# Mutating a nanobody against a bacterial transcriptional regulator

The target, a bacterial transcriptional regulator or possibly one domain of it: MNGPTPRNTAAPASREDWHPADIVAALRKAGWSLRRLSVHNNQYPNSFAKALARPWPKAERLIAEAIGIPPEEIWPTRHAKRLERIARRDQRAAEGRASRPRRRSANPSPTA

The starting nanobody, numbered sequentially along its chain: EVQLVESGGGLVQAGGSLRLSCVASGIISDDKILAWYRQPPGNERDWVATIQRGFTYYADSVKGRFTVSRDNAKNTLYLQMNSLEPEDTATYYCWDKYNRIWGQGTLVTVSS

Predicted starting complex, target first:
Amino acid sequence: MNGPTPRNTAAPASREDWHPADIVAALRKAGWSLRRLSVHNNQYPNSFAKALARPWPKAERLIAEAIGIPPEEIWPTRHAKRLERIARRDQRAAEGRASRPRRRSANPSPTA
Amino acid sequence: EVQLVESGGGLVQAGGSLRLSCVASGIISDDKILAWYRQPPGNERDWVATIQRGFTYYADSVKGRFTVSRDNAKNTLYLQMNSLEPEDTATYYCWDKYNRIWGQGTLVTVSS
Repeated sequence: MNGPTPRNTAAPASREDWHPADIVAALRKAGWSLRRLSVHNNQYPNSFAKALARPWPKAERLIAEAIGIPPEEIWPTRHAKRLERIARRDQRAAEGRASRPRRRSANPSPTA
Repeated sequence: EVQLVESGGGLVQAGGSLRLSCVASGIISDDKILAWYRQPPGNERDWVATIQRGFTYYADSVKGRFTVSRDNAKNTLYLQMNSLEPEDTATYYCWDKYNRIWGQGTLVTVSS
């Protein structure tokens, strides 16, 4: 039984990433282990366990494919952070173009 | 050669129900990952539900309202959609992960 979550302290729109135990369980249900999936993908045994602790897009994709759901559904917080970084980069690029310095129209009067 | 054909889409009032079908012309008995995706108008294709080795997974937005099931004798994947909302309006696709093929889609329109 999960502990109660206060209803009115709702987190931001982003959902929490799956708990690592739930990811391992879903892989087991699919007939995989992290160790075997890592070796299957030409990685050091159990290397993909690192994707449980920190972002690793390639391993996330391969784990998600083995389970049969998109990686952004297993790691929605990681996905939201990636999208946020891309949006900030794009906004800064657009702001740089819009705020590109214009040569100040200094009102030099030609001296005749 | 495997083909997927979705059906059961249509116009339905908010709060209503609809059942989608996806008939496969040759589901291989070892294919254990089938999924529903949807593409809202003007948006990218989003994951809805997966059935994998008898286990089911749902996007949070449909959890508790939608039920995916499979009838192996009829080579058919189903999506039962209850408590439909206007935000469920989309073209719904079935996906066979093993053969990496999509169906042609069936349109669901939920009116308020």

All structures and binding outcomes here are computed predictions, and none has been measured.

## Lys97Arg

Consider Lys97Arg in the nanobody's CDR3, where the lysine rests against Glu65 in a target helix. Does it raise, lower or preserve binding?

It lowers predicted binding, and no reliable pose emerges. Arginine keeps the positive charge, so its broader, flatter tip may be what fits poorly. We keep the starting design.

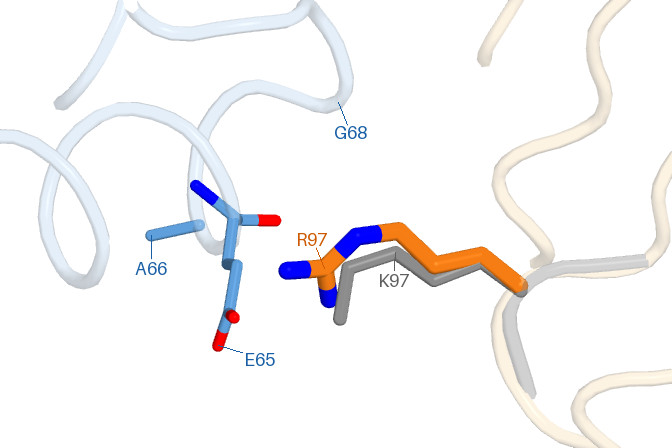
Lys97Arg laid onto the earlier pose near target Glu65, Ala66 and Gly68, with the old side chain gray, the new one orange and target residues blue. Throughout, dashed lines are the polar contacts of just the one model drawn; the text goes by what most predictions agree on, which may be fewer bonds.

## Tyr98Asn

Next door in CDR3, Tyr98 has no consistent contact with the target. If Tyr98Asn were made, would binding suffer?

Yes, predicted binding suffers badly, and the complex can no longer be modelled with confidence. The contacts don't explain this, though the ring might support the loop's shape. Tyrosine stays.

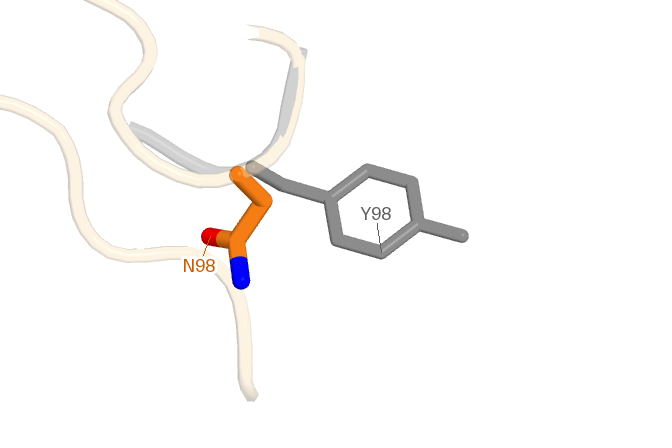
Tyr98Asn laid onto the earlier pose, with no target residue close enough to draw.

## Gln52Asn

In CDR2, Gln52 leans on the target's Ala30. Is there any binding benefit from Gln52Asn?

Yes, a large predicted benefit. Asn52 hydrogen-bonds to the backbone of target Ala66 and Ile67, at the end of a helix. Asparagine carries the same amide as glutamine on a side chain one carbon shorter, which probably sets it at the right distance from backbone groups exposed there. This design becomes the current lead.

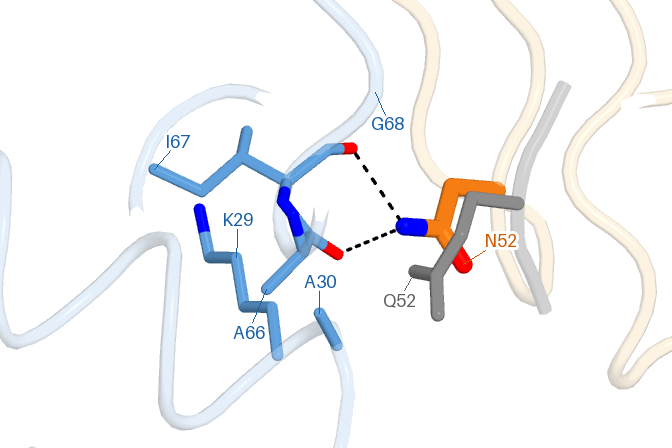
Gln52Asn among target Lys29, Ala30, Ala66, Ile67 and Gly68.

## Asn52Tyr

Would Asn52Tyr, which puts an aromatic ring in place of the amide bonded to target Ala66 and Ile67, help or hurt the interaction?

It is predicted to hurt severely, leaving no dependable pose. Tyrosine is probably too bulky for the spot, and its hydroxyl sits too far out to stand in for the amide.

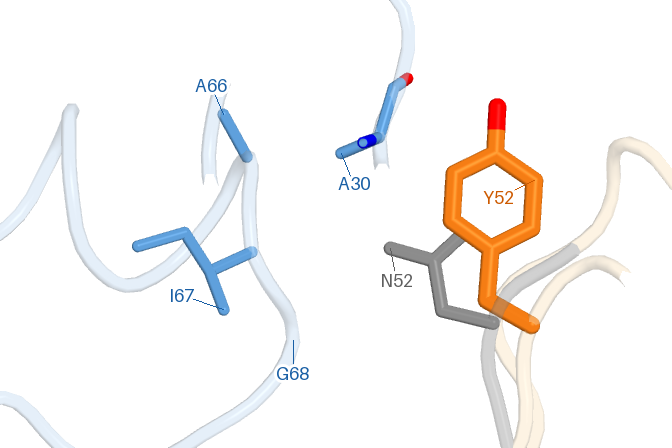
Asn52Tyr laid onto the earlier pose beside target Ala30, Ala66, Ile67 and Gly68.

## Asp31Ile

Consider Asp31Ile in CDR1, where the aspartate makes no lasting contact with the target. Does binding rise, fall or hold?

It falls in the prediction. Ile31 finds no stable partner either, so the contacts offer no explanation. Swapping a charge for a greasy side chain with nothing to bury it against may simply be unfavorable. Aspartate stays.

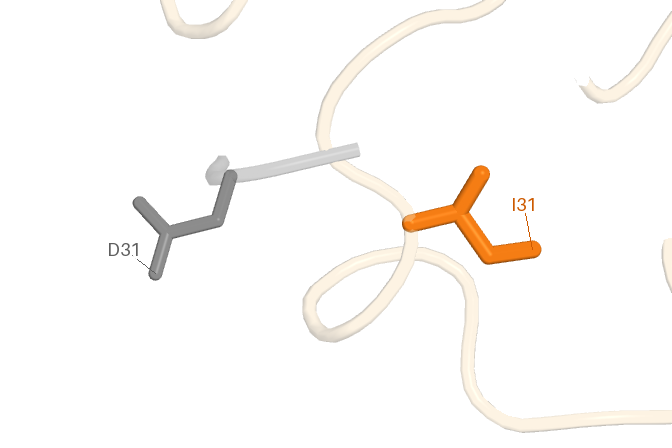
Asp31Ile with the old binder laid onto the new pose and no target residue near enough to show.

## Asn52Ala

Back in CDR2, Asn52 bonds to the backbone of target Ala66 and Ile67. If Asn52Ala trimmed it to a methyl group, would binding suffer?

Yes, computed binding drops sharply, with no trustworthy pose. Alanine is unlikely to crowd anything, so the missing amide looks like the problem.

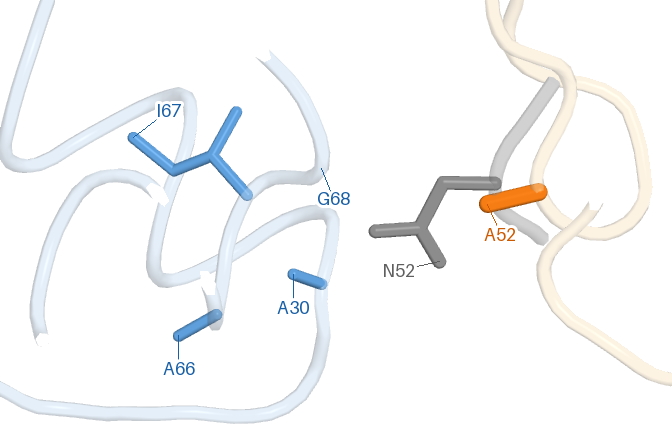
Asn52Ala laid onto the earlier pose near target Ala30, Ala66, Ile67 and Gly68.

## Asn52Thr

Is there any binding benefit from Asn52Thr, which offers a hydroxyl where the amide meets target Ala66 and Ile67?

None. It is a major predicted liability, and the pose is uncertain. Threonine can hydrogen-bond, but its branched side chain holds the polar group closer in, probably short of the target's backbone. The current lead keeps Asn52.

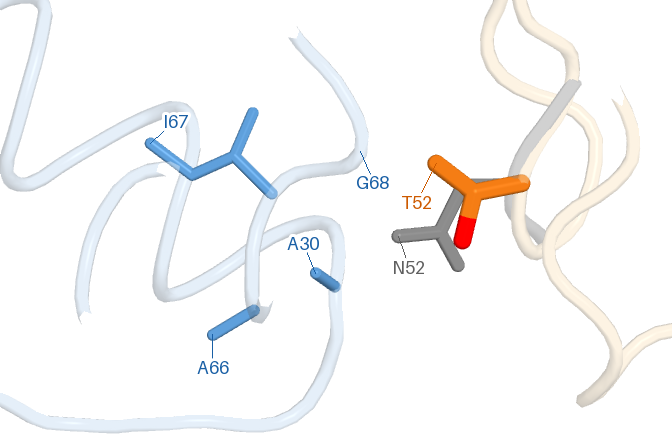
Asn52Thr beside target Ala30, Ala66, Ile67 and Gly68.

## Ile33Pro

Ile33 in CDR1 sits against Gly68, in the target loop just past that helix. Would Ile33Pro help or hurt?

Neither, really: predicted binding is about the same. Pro33 still touches Gly68, while the pose shifts and the nanobody's Lys97 gains a salt bridge with target Glu65. Either nonpolar side chain seems able to cover the glycine, and the new salt bridge brings no net gain. The mutation is not carried forward.

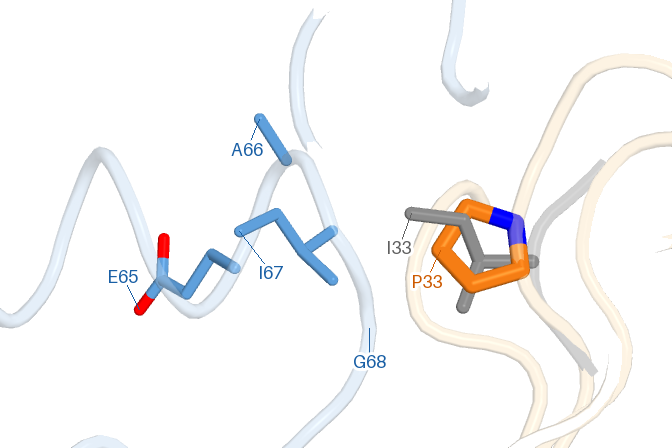
Ile33Pro near target Glu65, Ala66, Ile67 and Gly68, with the old binder laid onto the new pose.

## Thr50Ile

Consider Thr50Ile in CDR2. The threonine both nestles against target Gly68 and hydrogen-bonds to its backbone. Is binding raised, lowered or preserved?

Predicted binding is greatly lowered, and no convincing pose is found. Isoleucine keeps the branched shape but loses the hydroxyl and adds bulk, and either could matter this close to the target's main chain. Threonine stays.

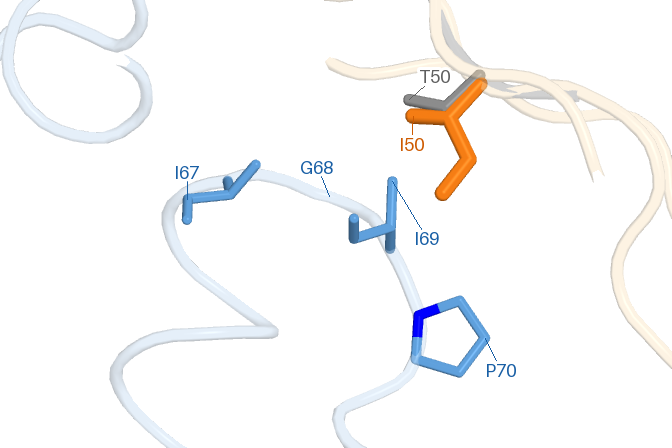
Thr50Ile laid onto the earlier pose by target Ile67, Gly68, Ile69 and Pro70.

## Lys97Asp

If Lys97Asp reversed the charge of the CDR3 side chain lying against target Glu65, would binding suffer?

Yes, heavily, according to the prediction, and the placement becomes unreliable. Aspartate would put a negative charge near a glutamate, which likely repels it. Since arginine also did worse than lysine, though, charge can't be the whole story.

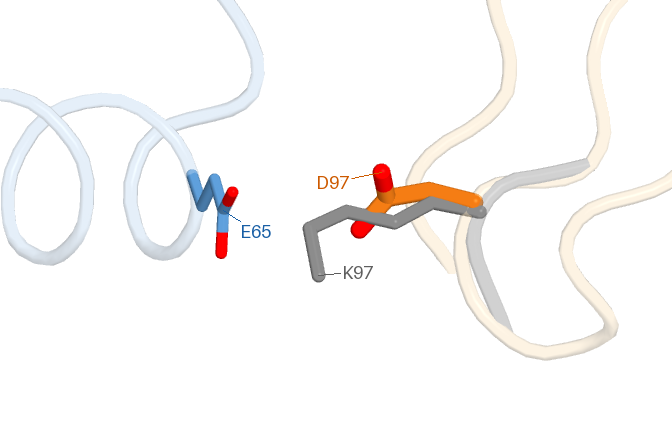
Lys97Asp laid onto the earlier pose next to target Glu65.

## Asn52Ser

Serine is polar and unbranched. Is there any benefit from Asn52Ser, at the position that bonds to target Ala66 and Ile67?

None: predicted binding is far weaker, without a credible pose. Serine fares much like threonine, which suggests that a short hydroxyl side chain, branched or not, cannot replace the amide.

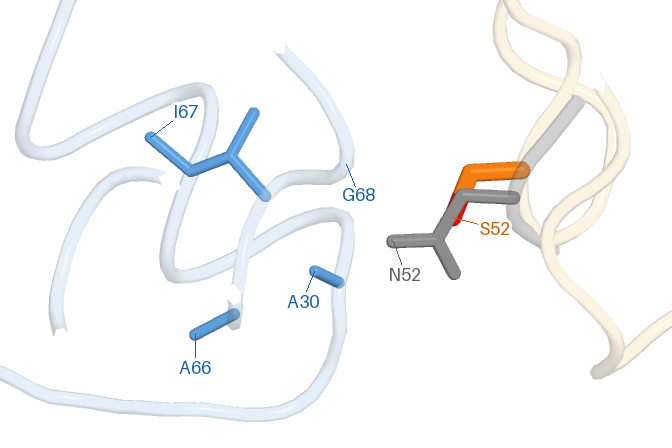
Asn52Ser near target Ala30, Ala66, Ile67 and Gly68.

## Lys97Gln

Would Lys97Gln, which puts a neutral amide in place of the lysine touching target Glu65, help or hurt?

It is predicted to help. Gln97 hydrogen-bonds to the backbone of Glu65. Its length and uncharged tip seem to suit that main chain better than lysine, the bulkier arginine or the short, acidic aspartate. The current lead now carries Gln52Asn/Lys97Gln.

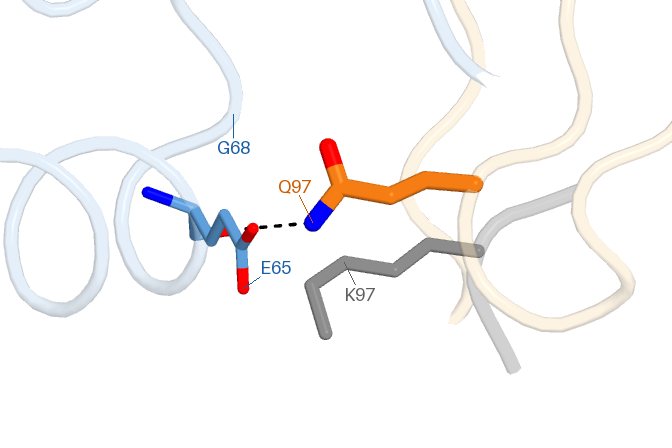
Lys97Gln with target Glu65 and Gly68.

## Arg100Pro

Consider Arg100Pro, further along CDR3, where the arginine has no regular contact with the target. Does it raise, lower or preserve binding?

It lowers computed binding. Pro100 doesn't engage the target either, and the bond from the nanobody's Gln97 to the Glu65 backbone disappears. Proline restricts the main chain, so it may reshape the loop enough to pull Gln97 out of position. Arginine stays.

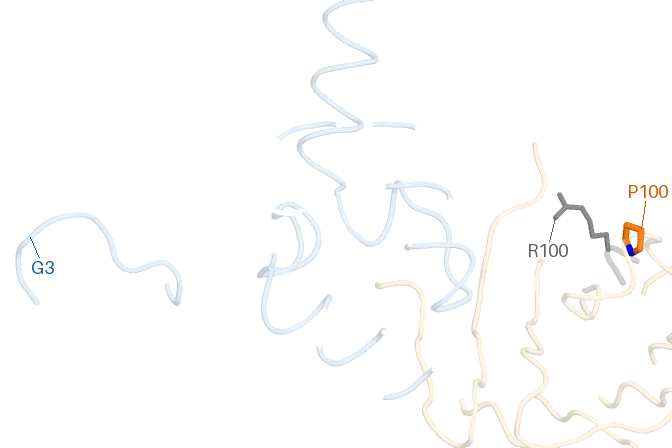
Arg100Pro near target Gly3.

## Thr50Asn

Thr50 presses against target Gly68 and bonds to its backbone. If Thr50Asn were made, would binding suffer?

Yes, the predicted loss is large. Asn50 still hydrogen-bonds to Gly68 but no longer fits snugly against it. Elsewhere in CDR2, Asn52 loses its bonds to target Ala66 and Ile67, and Arg53 loses its bond to the backbone of target Ala30. Like isoleucine, asparagine is larger than threonine, and it may nudge the whole loop out of place. The current lead is unchanged.

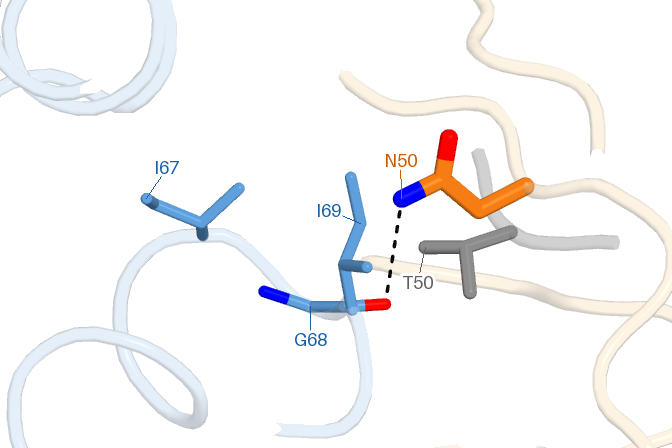
Thr50Asn beside target Ile67, Gly68 and Ile69.

## Tyr57Arg

Tyr57 in CDR2 lies against the target's Trp18, Ile67 and Ile69. Is there any binding benefit from Tyr57Arg?

None. It is a serious predicted liability, with no well-defined pose. Those target residues form a hydrophobic patch, which probably suits an aromatic ring much better than a flexible, charged side chain. Tyrosine stays.

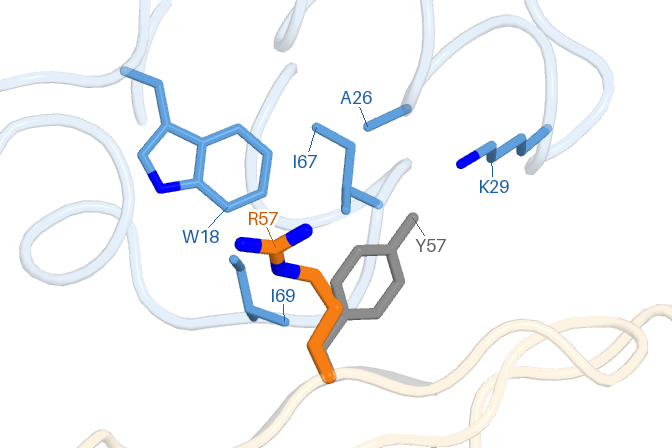
Tyr57Arg laid onto the earlier pose among target Trp18, Ala26, Lys29, Ile67 and Ile69.

## Asn52Ser with Gln97 in place

In the current lead, Asn52 touches target Ala30 as well as bonding to Ala66 and Ile67. Would Asn52Ser help or hurt in this background?

It hurts predicted binding badly, and again the pose is unreliable. Gln97 apparently cannot make up for the missing amide, so Asn52 stays.

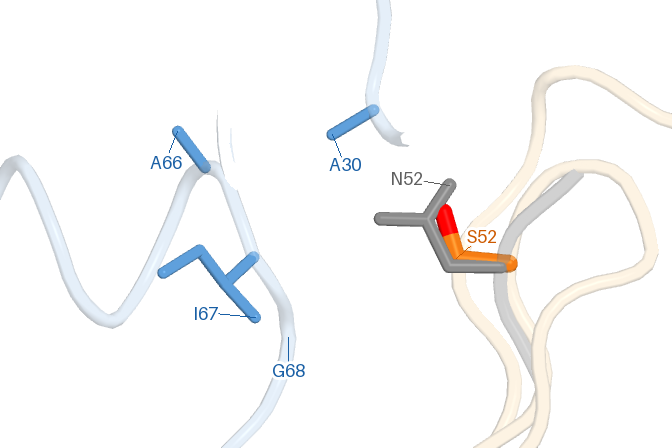
Asn52Ser laid onto the earlier pose by target Ala30, Ala66, Ile67 and Gly68.

## What this target wants from a binder

The best design is Gln52Asn/Lys97Gln, with a confidently modelled interface and far better predicted binding than the start: EVQLVESGGGLVQAGGSLRLSCVASGIISDDKILAWYRQPPGNERDWVATINRGFTYYADSVKGRFTVSRDNAKNTLYLQMNSLEPEDTATYYCWDQYNRIWGQGTLVTVSS

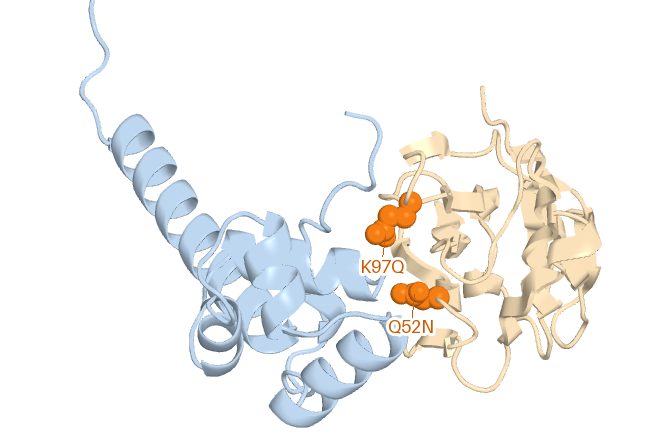
The final complex, with the target pale blue, the nanobody pale orange and the side chains that differ from the start as orange spheres.

Above all, the predictions favor neutral polar side chains sized to meet the target's backbone from Glu65 to Gly68. Nanobody position 52 wants asparagine for Ala66 and Ile67, position 50 wants the compact threonine for Gly68, and position 97 does best with glutamine for Glu65. Arg53 adds a bond to the backbone of target Ala30.

Around those bonds, the models favor nonpolar cover: Tyr57 on the target's Trp18, Ile67 and Ile69, and isoleucine or proline at position 33 over Gly68.

Other modelled contacts were never tested by mutation. The nanobody's Trp47 lies on target Ile69, Pro70 and Glu73, its Phe55 touches Lys29, and its Asp60 forms a salt bridge with Arg15. Near the target's N-terminus, the nanobody's Tyr37, Trp95 and Trp102 gather around Pro4, while its Glu44 hydrogen-bonds to Asn8.

The predictions argue against swapping Asn52 for anything longer, bulkier or lacking the amide, enlarging Thr50, putting arginine at 57, or placing arginine or aspartate at 97. They also favor keeping Asp31, Tyr98 and Arg100, since a residue with no consistent target contact can still be costly to change.